# Editing a minibinder against a nuclear transport factor 2 family protein

Target, a nuclear transport factor 2 family protein: MIENHETKTAPKPRQEDVSSPDAIIKAMYETISGPAGKRNWYRERSLFLDGARLIPIGKRVHKESELEVLSLEEWIEDAEAYLAENDFYEIEIMRQMNRFGNLVQAFSTYEARNSPDGEPIARGINSIQLLFKDDRWWIVTIMWDNESKDNPIPEEFLPYLW

Starting binder: SEVSLERLVSKVRRYRDDFDDYHAEVAERAAETGSPKLAAMLESSAETVAKVEALIAAGGDGDRAALRLARRLLVRVLFQLSQALFRSDDDQ

Predicted starting complex, target first:
Amino acid sequence: MIENHETKTAPKPRQEDVSSPDAIIKAMYETISGPAGKRNWYRERSLFLDGARLIPIGKRVHKESELEVLSLEEWIEDAEAYLAENDFYEIEIMRQMNRFGNLVQAFSTYEARNSPDGEPIARGINSIQLLFKDDRWWIVTIMWDNESKDNPIPEEFLPYLW
Amino acid sequence: SEVSLERLVSKVRRYRDDFDDYHAEVAERAAETGSPKLAAMLESSAETVAKVEALIAAGGDGDRAALRLARRLLVRVLFQLSQALFRSDDDQ
Repeated sequence: MIENHETKTAPKPRQEDVSSPDAIIKAMYETISGPAGKRNWYRERSLFLDGARLIPIGKRVHKESELEVLSLEEWIEDAEAYLAENDFYEIEIMRQMNRFGNLVQAFSTYEARNSPDGEPIARGINSIQLLFKDDRWWIVTIMWDNESKDNPIPEEFLPYLW
Repeated sequence: SEVSLERLVSKVRRYRDDFDDYHAEVAERAAETGSPKLAAMLESSAETVAKVEALIAAGGDGDRAALRLARRLLVRVLFQLSQALFRSDDDQ
């Protein structure tokens, strides 16, 4: 006798991706990085809690039009419009985290590049909320802003340089 | 996954609006620095956006294929302009 199962379930994660705050943030950056082409969206989807939100800030914060509060699927659609045709690598260069019980909040400073060892083409900060539930970590929200001439990344969020 | 036609129209309009801001900022930087690279980028990006507008005018808001192409072209142009602004700041 076959039990009645839903045909649409959350993607099964790689357990190592969701075992710690460090691991899930690393997996997040790895899934979007690579040569032009399809990313591993199954792996990407496995990281996010159902109902997660992704919120790009940028210049629109100063405009009358509303900021976008994206579902994961909406964000994947937008990301694929670029990533399908472009080499793109996003790496974390510094992180500060706070934890209270099952909640983690991170400010993750990123650099974007067109090749793994190329010059940065953008920098910014991802504000990431993580939740421990069902014996694994989940991404609940990512909100981010890019560095600009008028919005330099504060030194406290950059790696120590000599 | 299939984006709704309404969302696709909205994204094209938002990116088209963003282009004006980025193009103006690059134009200001080109004038300040005299960069021939930035000047060439201003010309090529404007030409691409003119093609986007022609695409939309020919197909209208109901032509999903034209709107997808318009979105792809706008995303490419916006990324080029954004990268140019970032790299220009690093030269200081």

All structures here, and all verdicts on whether binding rises, falls or holds, are computed rather than measured.

## The target's acidic helix and the patch around its I121

Round 1. Is binding preserved, improved or reduced following the binder edits R7F+Q83A?

Prediction: Improved. In binder helix 1, R7 forms salt bridges with target E74, E77 and D78, whereas F7 rests against target L70 and E74. In binder helix 3, the smaller A83 keeps the contact with target I121. Binder Y15 also gains a hydrogen bond to target D78. Added packing may outweigh the lost charge pairs, though neither edit is tested alone. Both carry forward into the reference, the best design so far.

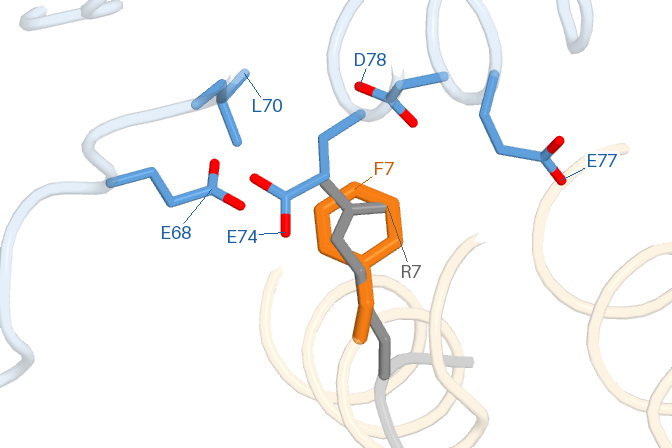
R7F, with the old side chain in gray, the new one in orange, and target residues including L70, E74, E77 and D78 in blue. Only one of the repeated predictions is pictured each time, with dashes for its possible hydrogen bonds; some don't hold up in repeat predictions, and the text doesn't count them.

Round 2. Does R72H+R87Y render the binder less effective?

Prediction: Yes, far less effective. H72 hydrogen-bonds to the backbone of target A81 but lacks R72's salt bridge to target E85. Y87 engages target E119 and I121, in a patch that R87 only grazes. The lost charge pair may matter more than these gains. The reference stands.

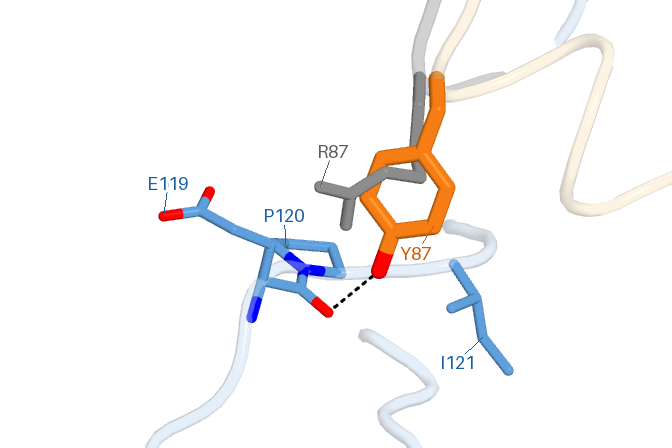
R87Y beside target E119, P120 and I121.

Round 3. If S1D+F7E+V75N were made, would binding suffer?

Prediction: Yes, severely. The variant cannot be placed reliably on the target, so its contacts are unknown. In the reference, binder S1 skims target E73, F7 lies against target L70 and E74, and V75 meets target A81 and Y82. Adding acids near an acidic helix while making a nonpolar contact polar could explain the result.

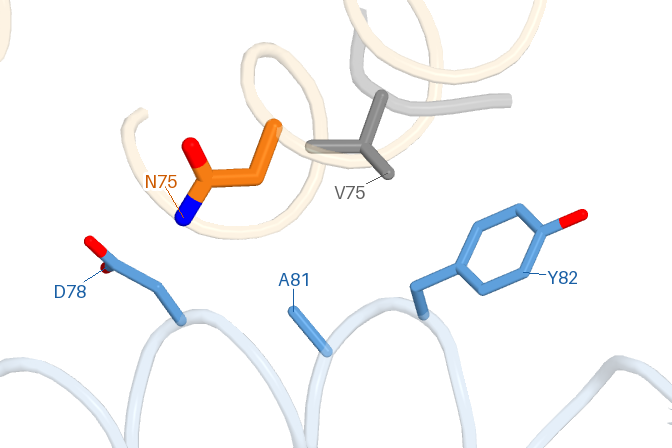
V75N with target D78, A81 and Y82.

Round 4. In which direction does R68Y+F86W shift affinity?

Prediction: Downward; affinity likely drops sharply. Y68 reduces R68's salt bridge with target E77 to a glancing contact, and binder R76 loses its bridge to target E85. W86 covers the same target stretch as F86, P120 through R123. The larger ring appears to offer little in return for the missing charge pairs, even with a new contact between binder D89 and target K149.

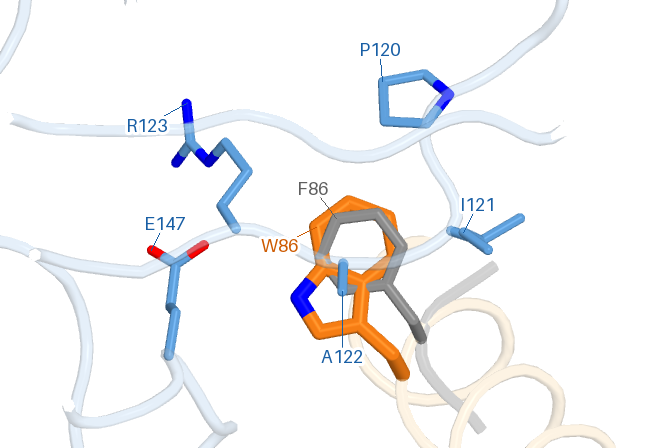
F86W against target P120, I121, A122 and R123.

Round 5. Is the K11N+R71N variant likely to gain or lose affinity?

Prediction: Likely to lose a great deal. Binder K11 bridges target E68 and D78, while R71 pairs with target E77. The shorter, neutral asparagines give up these salt bridges: N11 keeps a hydrogen bond to target D78, and N71 hardly reaches the target. Positive charge probably suits this acidic surface better.

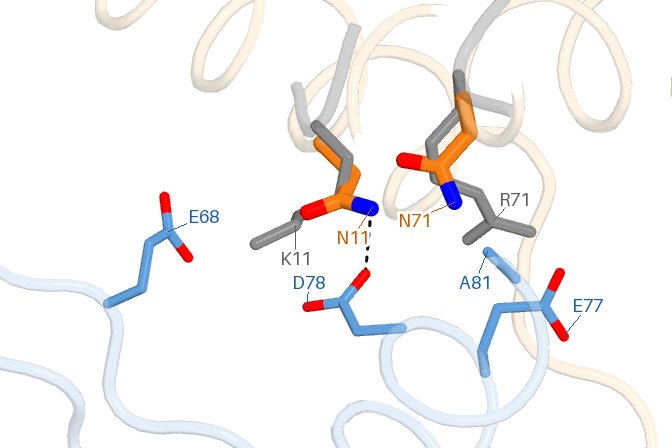
K11N+R71N with target E68, E77, D78 and A81.

## The target's R60–E68 loop and the surface around its Y82

Round 6. Assume R14D+R71N+S82G is introduced. Is binding predicted to drop?

Prediction: No, it should stay about level. Binder R14 pairs with target E68 but sits near the positive target R60. D14 reverses this, attracting R60 and facing a like charge in E68, so the effects may cancel. N71 again loses the bridge to target E77, while G82, like S82, only brushes target I121. Tolerance of R71N here points toward K11N as the costlier edit in round 5, without proving it. The reference is unchanged.

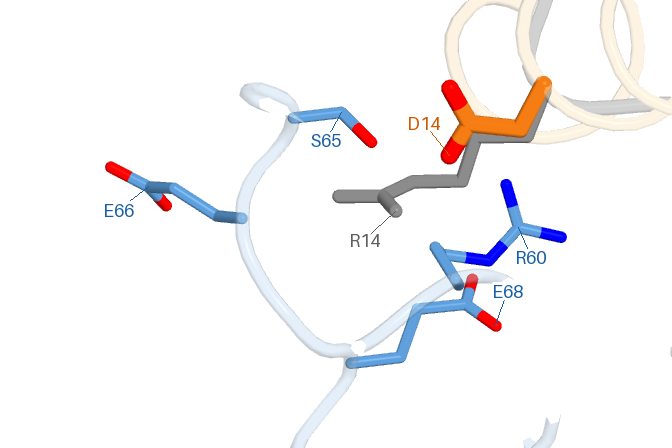
R14D among target R60, S65, E66 and E68.

Round 7. Does V3Y+R14E preserve, improve or reduce binding?

Prediction: Binding is reduced. The binder shifts on the target. Its loop position 3 leaves target E74 and E77 for E68, and its position 14 leaves target R60, E66 and E68 for K63 and S65. Binder F7 loses target L70 and E74, and K11 loses its bridge to target E68. The new contacts seem a poor exchange, though either edit could drive the shift.

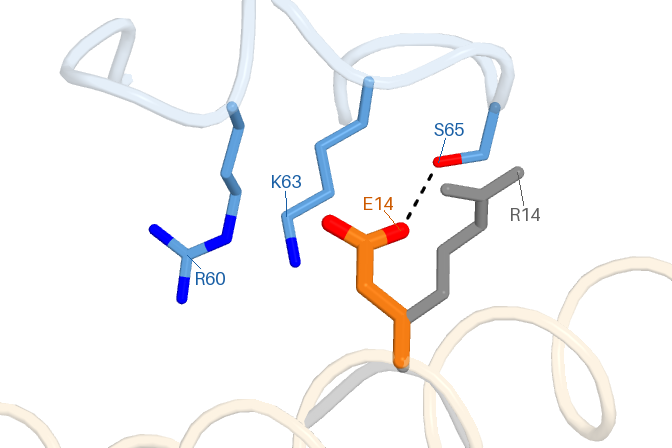
R14E with target R60, K63 and S65, the old binder laid onto the new pose.

Round 8. Does R14F+F79G+R87Y make the binder less effective?

Prediction: Yes, less effective. F14 still touches target E68 but lacks arginine's salt bridge and hydrogen bonds to the loop. G79 removes the ring that lies against target Y82 and F88. Y87 adds packing and hydrogen bonds along the backbone of target E119 through I121, apparently too little to compensate.

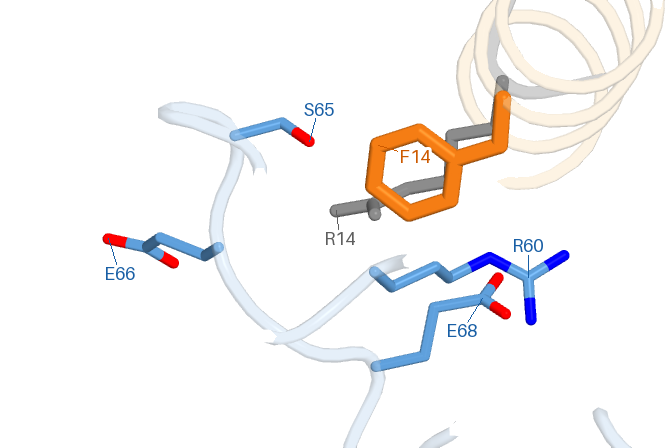
R14F beside target R60, S65, E66 and E68.

Round 9. Would binding suffer with S1P+D17L+F79K?

Prediction: Yes, it would suffer greatly. No dependable arrangement of the complex emerges, so only the old contacts offer clues. Binder S1 has little contact to lose, but leucine cannot reproduce D17's salt bridge to target K63. K79 would put a charge where a ring meets target Y82 and F88, plausibly a poor match.

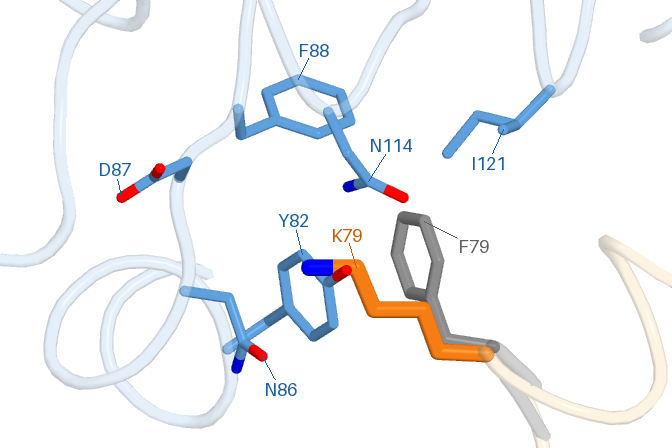
F79K near target Y82, F88 and I121, the variant laid onto the reference pose.

Round 10. Which way does K11H+R68H+R76K move affinity?

Prediction: Downward, likely by a wide margin. Binder K11's salt bridges to target E68 and D78 give way to a hydrogen bond with E68, and R68's bridge to target E77 also becomes a hydrogen bond. K76 stays positive yet loses R76's bridge to target E85. Histidine is mostly neutral and lysine is shorter than arginine, so both charge and reach may matter.

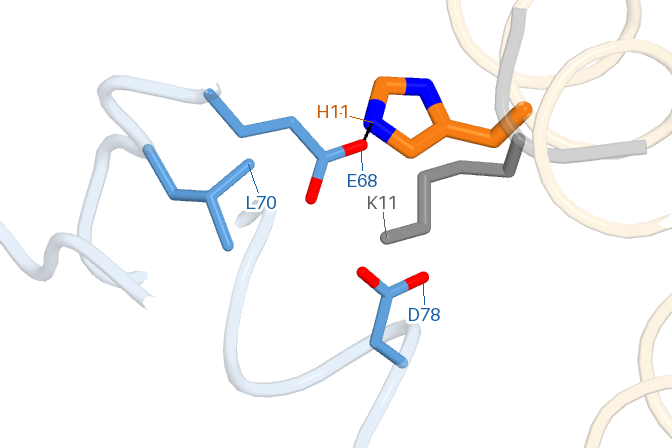
K11H with target E68, L70 and D78.

Round 11. Is D17T+D18Y likely to gain or lose affinity?

Prediction: Likely to lose affinity. The binder's aspartates pair with target K63 and R60, respectively. T17 makes no lasting contact, and Y18 leans on target R60 without a salt bridge. Removing both acids probably weakens the attraction to this basic part of the loop.

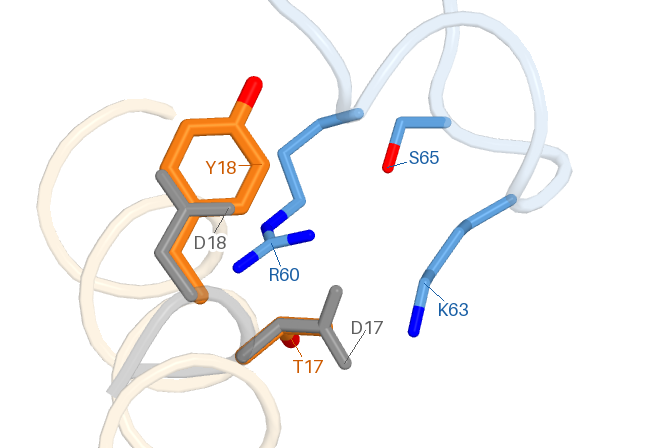
D17T+D18Y beside target R60, K63 and S65.

## Along binder helices 1 and 3

Round 12. With Y15H+F79W in place, is binding predicted to drop?

Prediction: Yes, steeply. H15 loses Y15's hydrogen bond and packing with target D78. W79 retains F79's contacts with target Y82 and F88 and also reaches target I121. The missing tyrosine may be responsible, or the bulkier tryptophan may fit less well; this round cannot separate them.

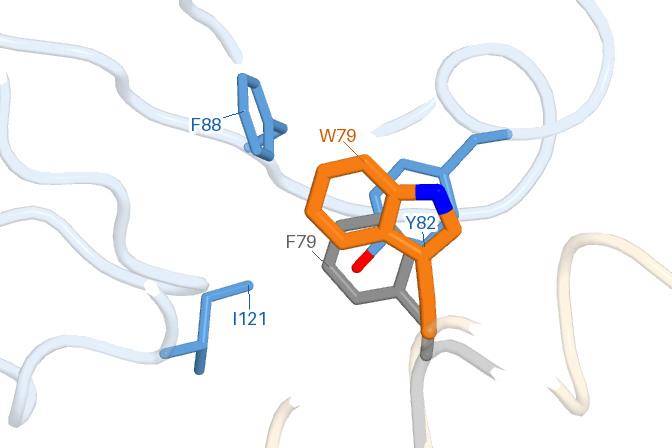
F79W against target Y82, F88 and I121.

Round 13. Is binding preserved, improved or reduced following R68E+R71A?

Prediction: Greatly reduced. Both binder arginines pair with target E77. The new glutamate confronts that residue with a like charge, and A71 makes no stable contact. Binder K11 also loses its bridge to target E68. Replacing attraction with repulsion at the acidic helix is a likely cause.

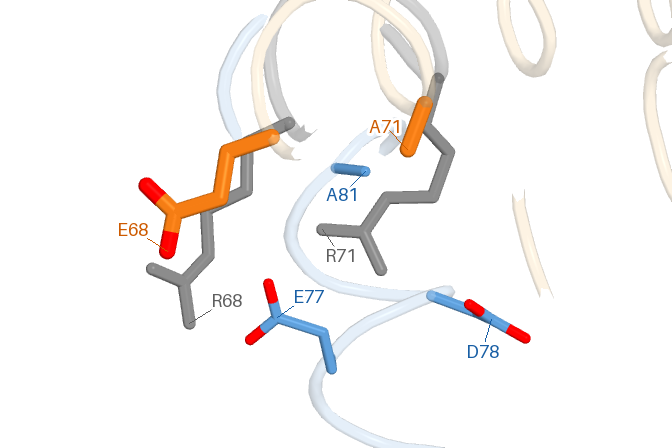
R68E+R71A with target E77, D78 and A81.

Round 14. Does S10E+D17S+H23Y render the binder less effective?

Prediction: No; about equally effective. Binder positions 10 and 23 have no persistent target contact before or after. S17 replaces D17's salt bridge to target K63 with hydrogen bonding, which suggests that a charge is not essential there. Binder R76 loses its bridge to target E85 without evident cost. These edits are not carried forward.

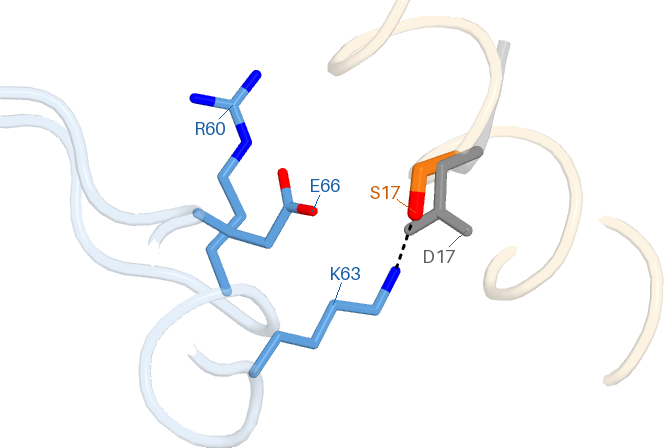
D17S near target R60, K63 and E66.

Round 15. If D18E+R71K+V75I were made, would binding suffer?

Prediction: No, binding would improve. K71 keeps R71's salt bridge to target E77, adds one to target D78 and hydrogen-bonds to the E77 backbone. I75 contacts target Y82, where V75 meets both A81 and Y82. E18 lies against target R60 in place of D18's salt bridge, and binder R14 gains a bridge to target E64. Lysine's fit between the acids may help, but no edit is isolated. All three enter the reference.

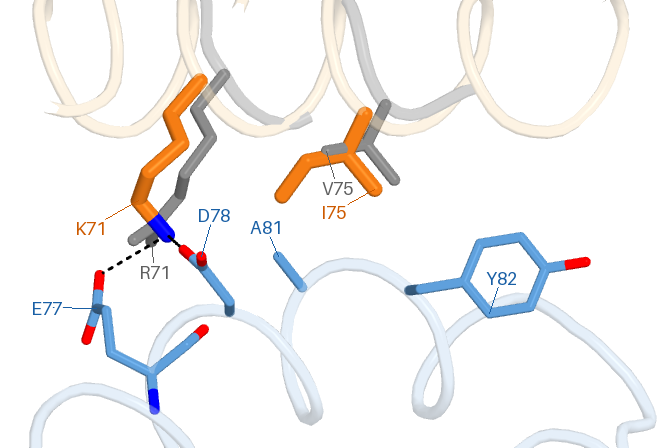
R71K+V75I with target E77, D78, A81 and Y82.

## What this target wants from a binder

The best design overall carries R7F+D18E+R71K+V75I+Q83A and is predicted to bind far better than the starting binder.

Final binder: SEVSLEFLVSKVRRYRDEFDDYHAEVAERAAETGSPKLAAMLESSAETVAKVEALIAAGGDGDRAALRLAKRLLIRVLFQLSAALFRSDDDQ

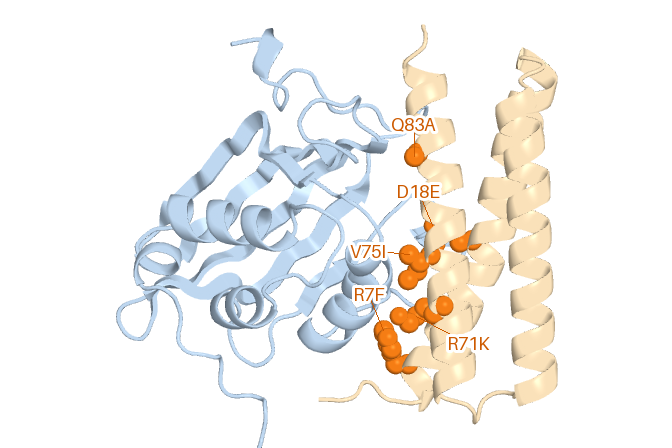
The final complex, with the target pale blue, the binder pale orange and side chains that differ from the start as orange spheres.

The predictions favor positive side chains facing the target's acids: binder K11 at target E68 and D78, R68 and K71 at target E77, and R72 and R76 at target E85. Binder Y15 adds a hydrogen bond to target D78.

They also favor nonpolar packing alongside those charges: binder F7 against target L70 and E74, I75 and F79 against target Y82, and A83 and F86 around target I121. The target's mixed-charge loop appears more forgiving, accepting aspartate at binder position 14 or serine at 17 in the combinations tried. Its basic K59, R60 and K63 are met by binder acids at 18, 21 and 25.

The predictions disfavor placing acids opposite the target's acidic helix, neutralizing binder K11, removing the acids at binder positions 17 and 18 together, and stripping the ring from binder F79. Variants with tryptophan at binder position 79 or 86, or tyrosine at 87, also fare worse despite new contacts. Because every round combines edits, these preferences for individual positions remain inferences.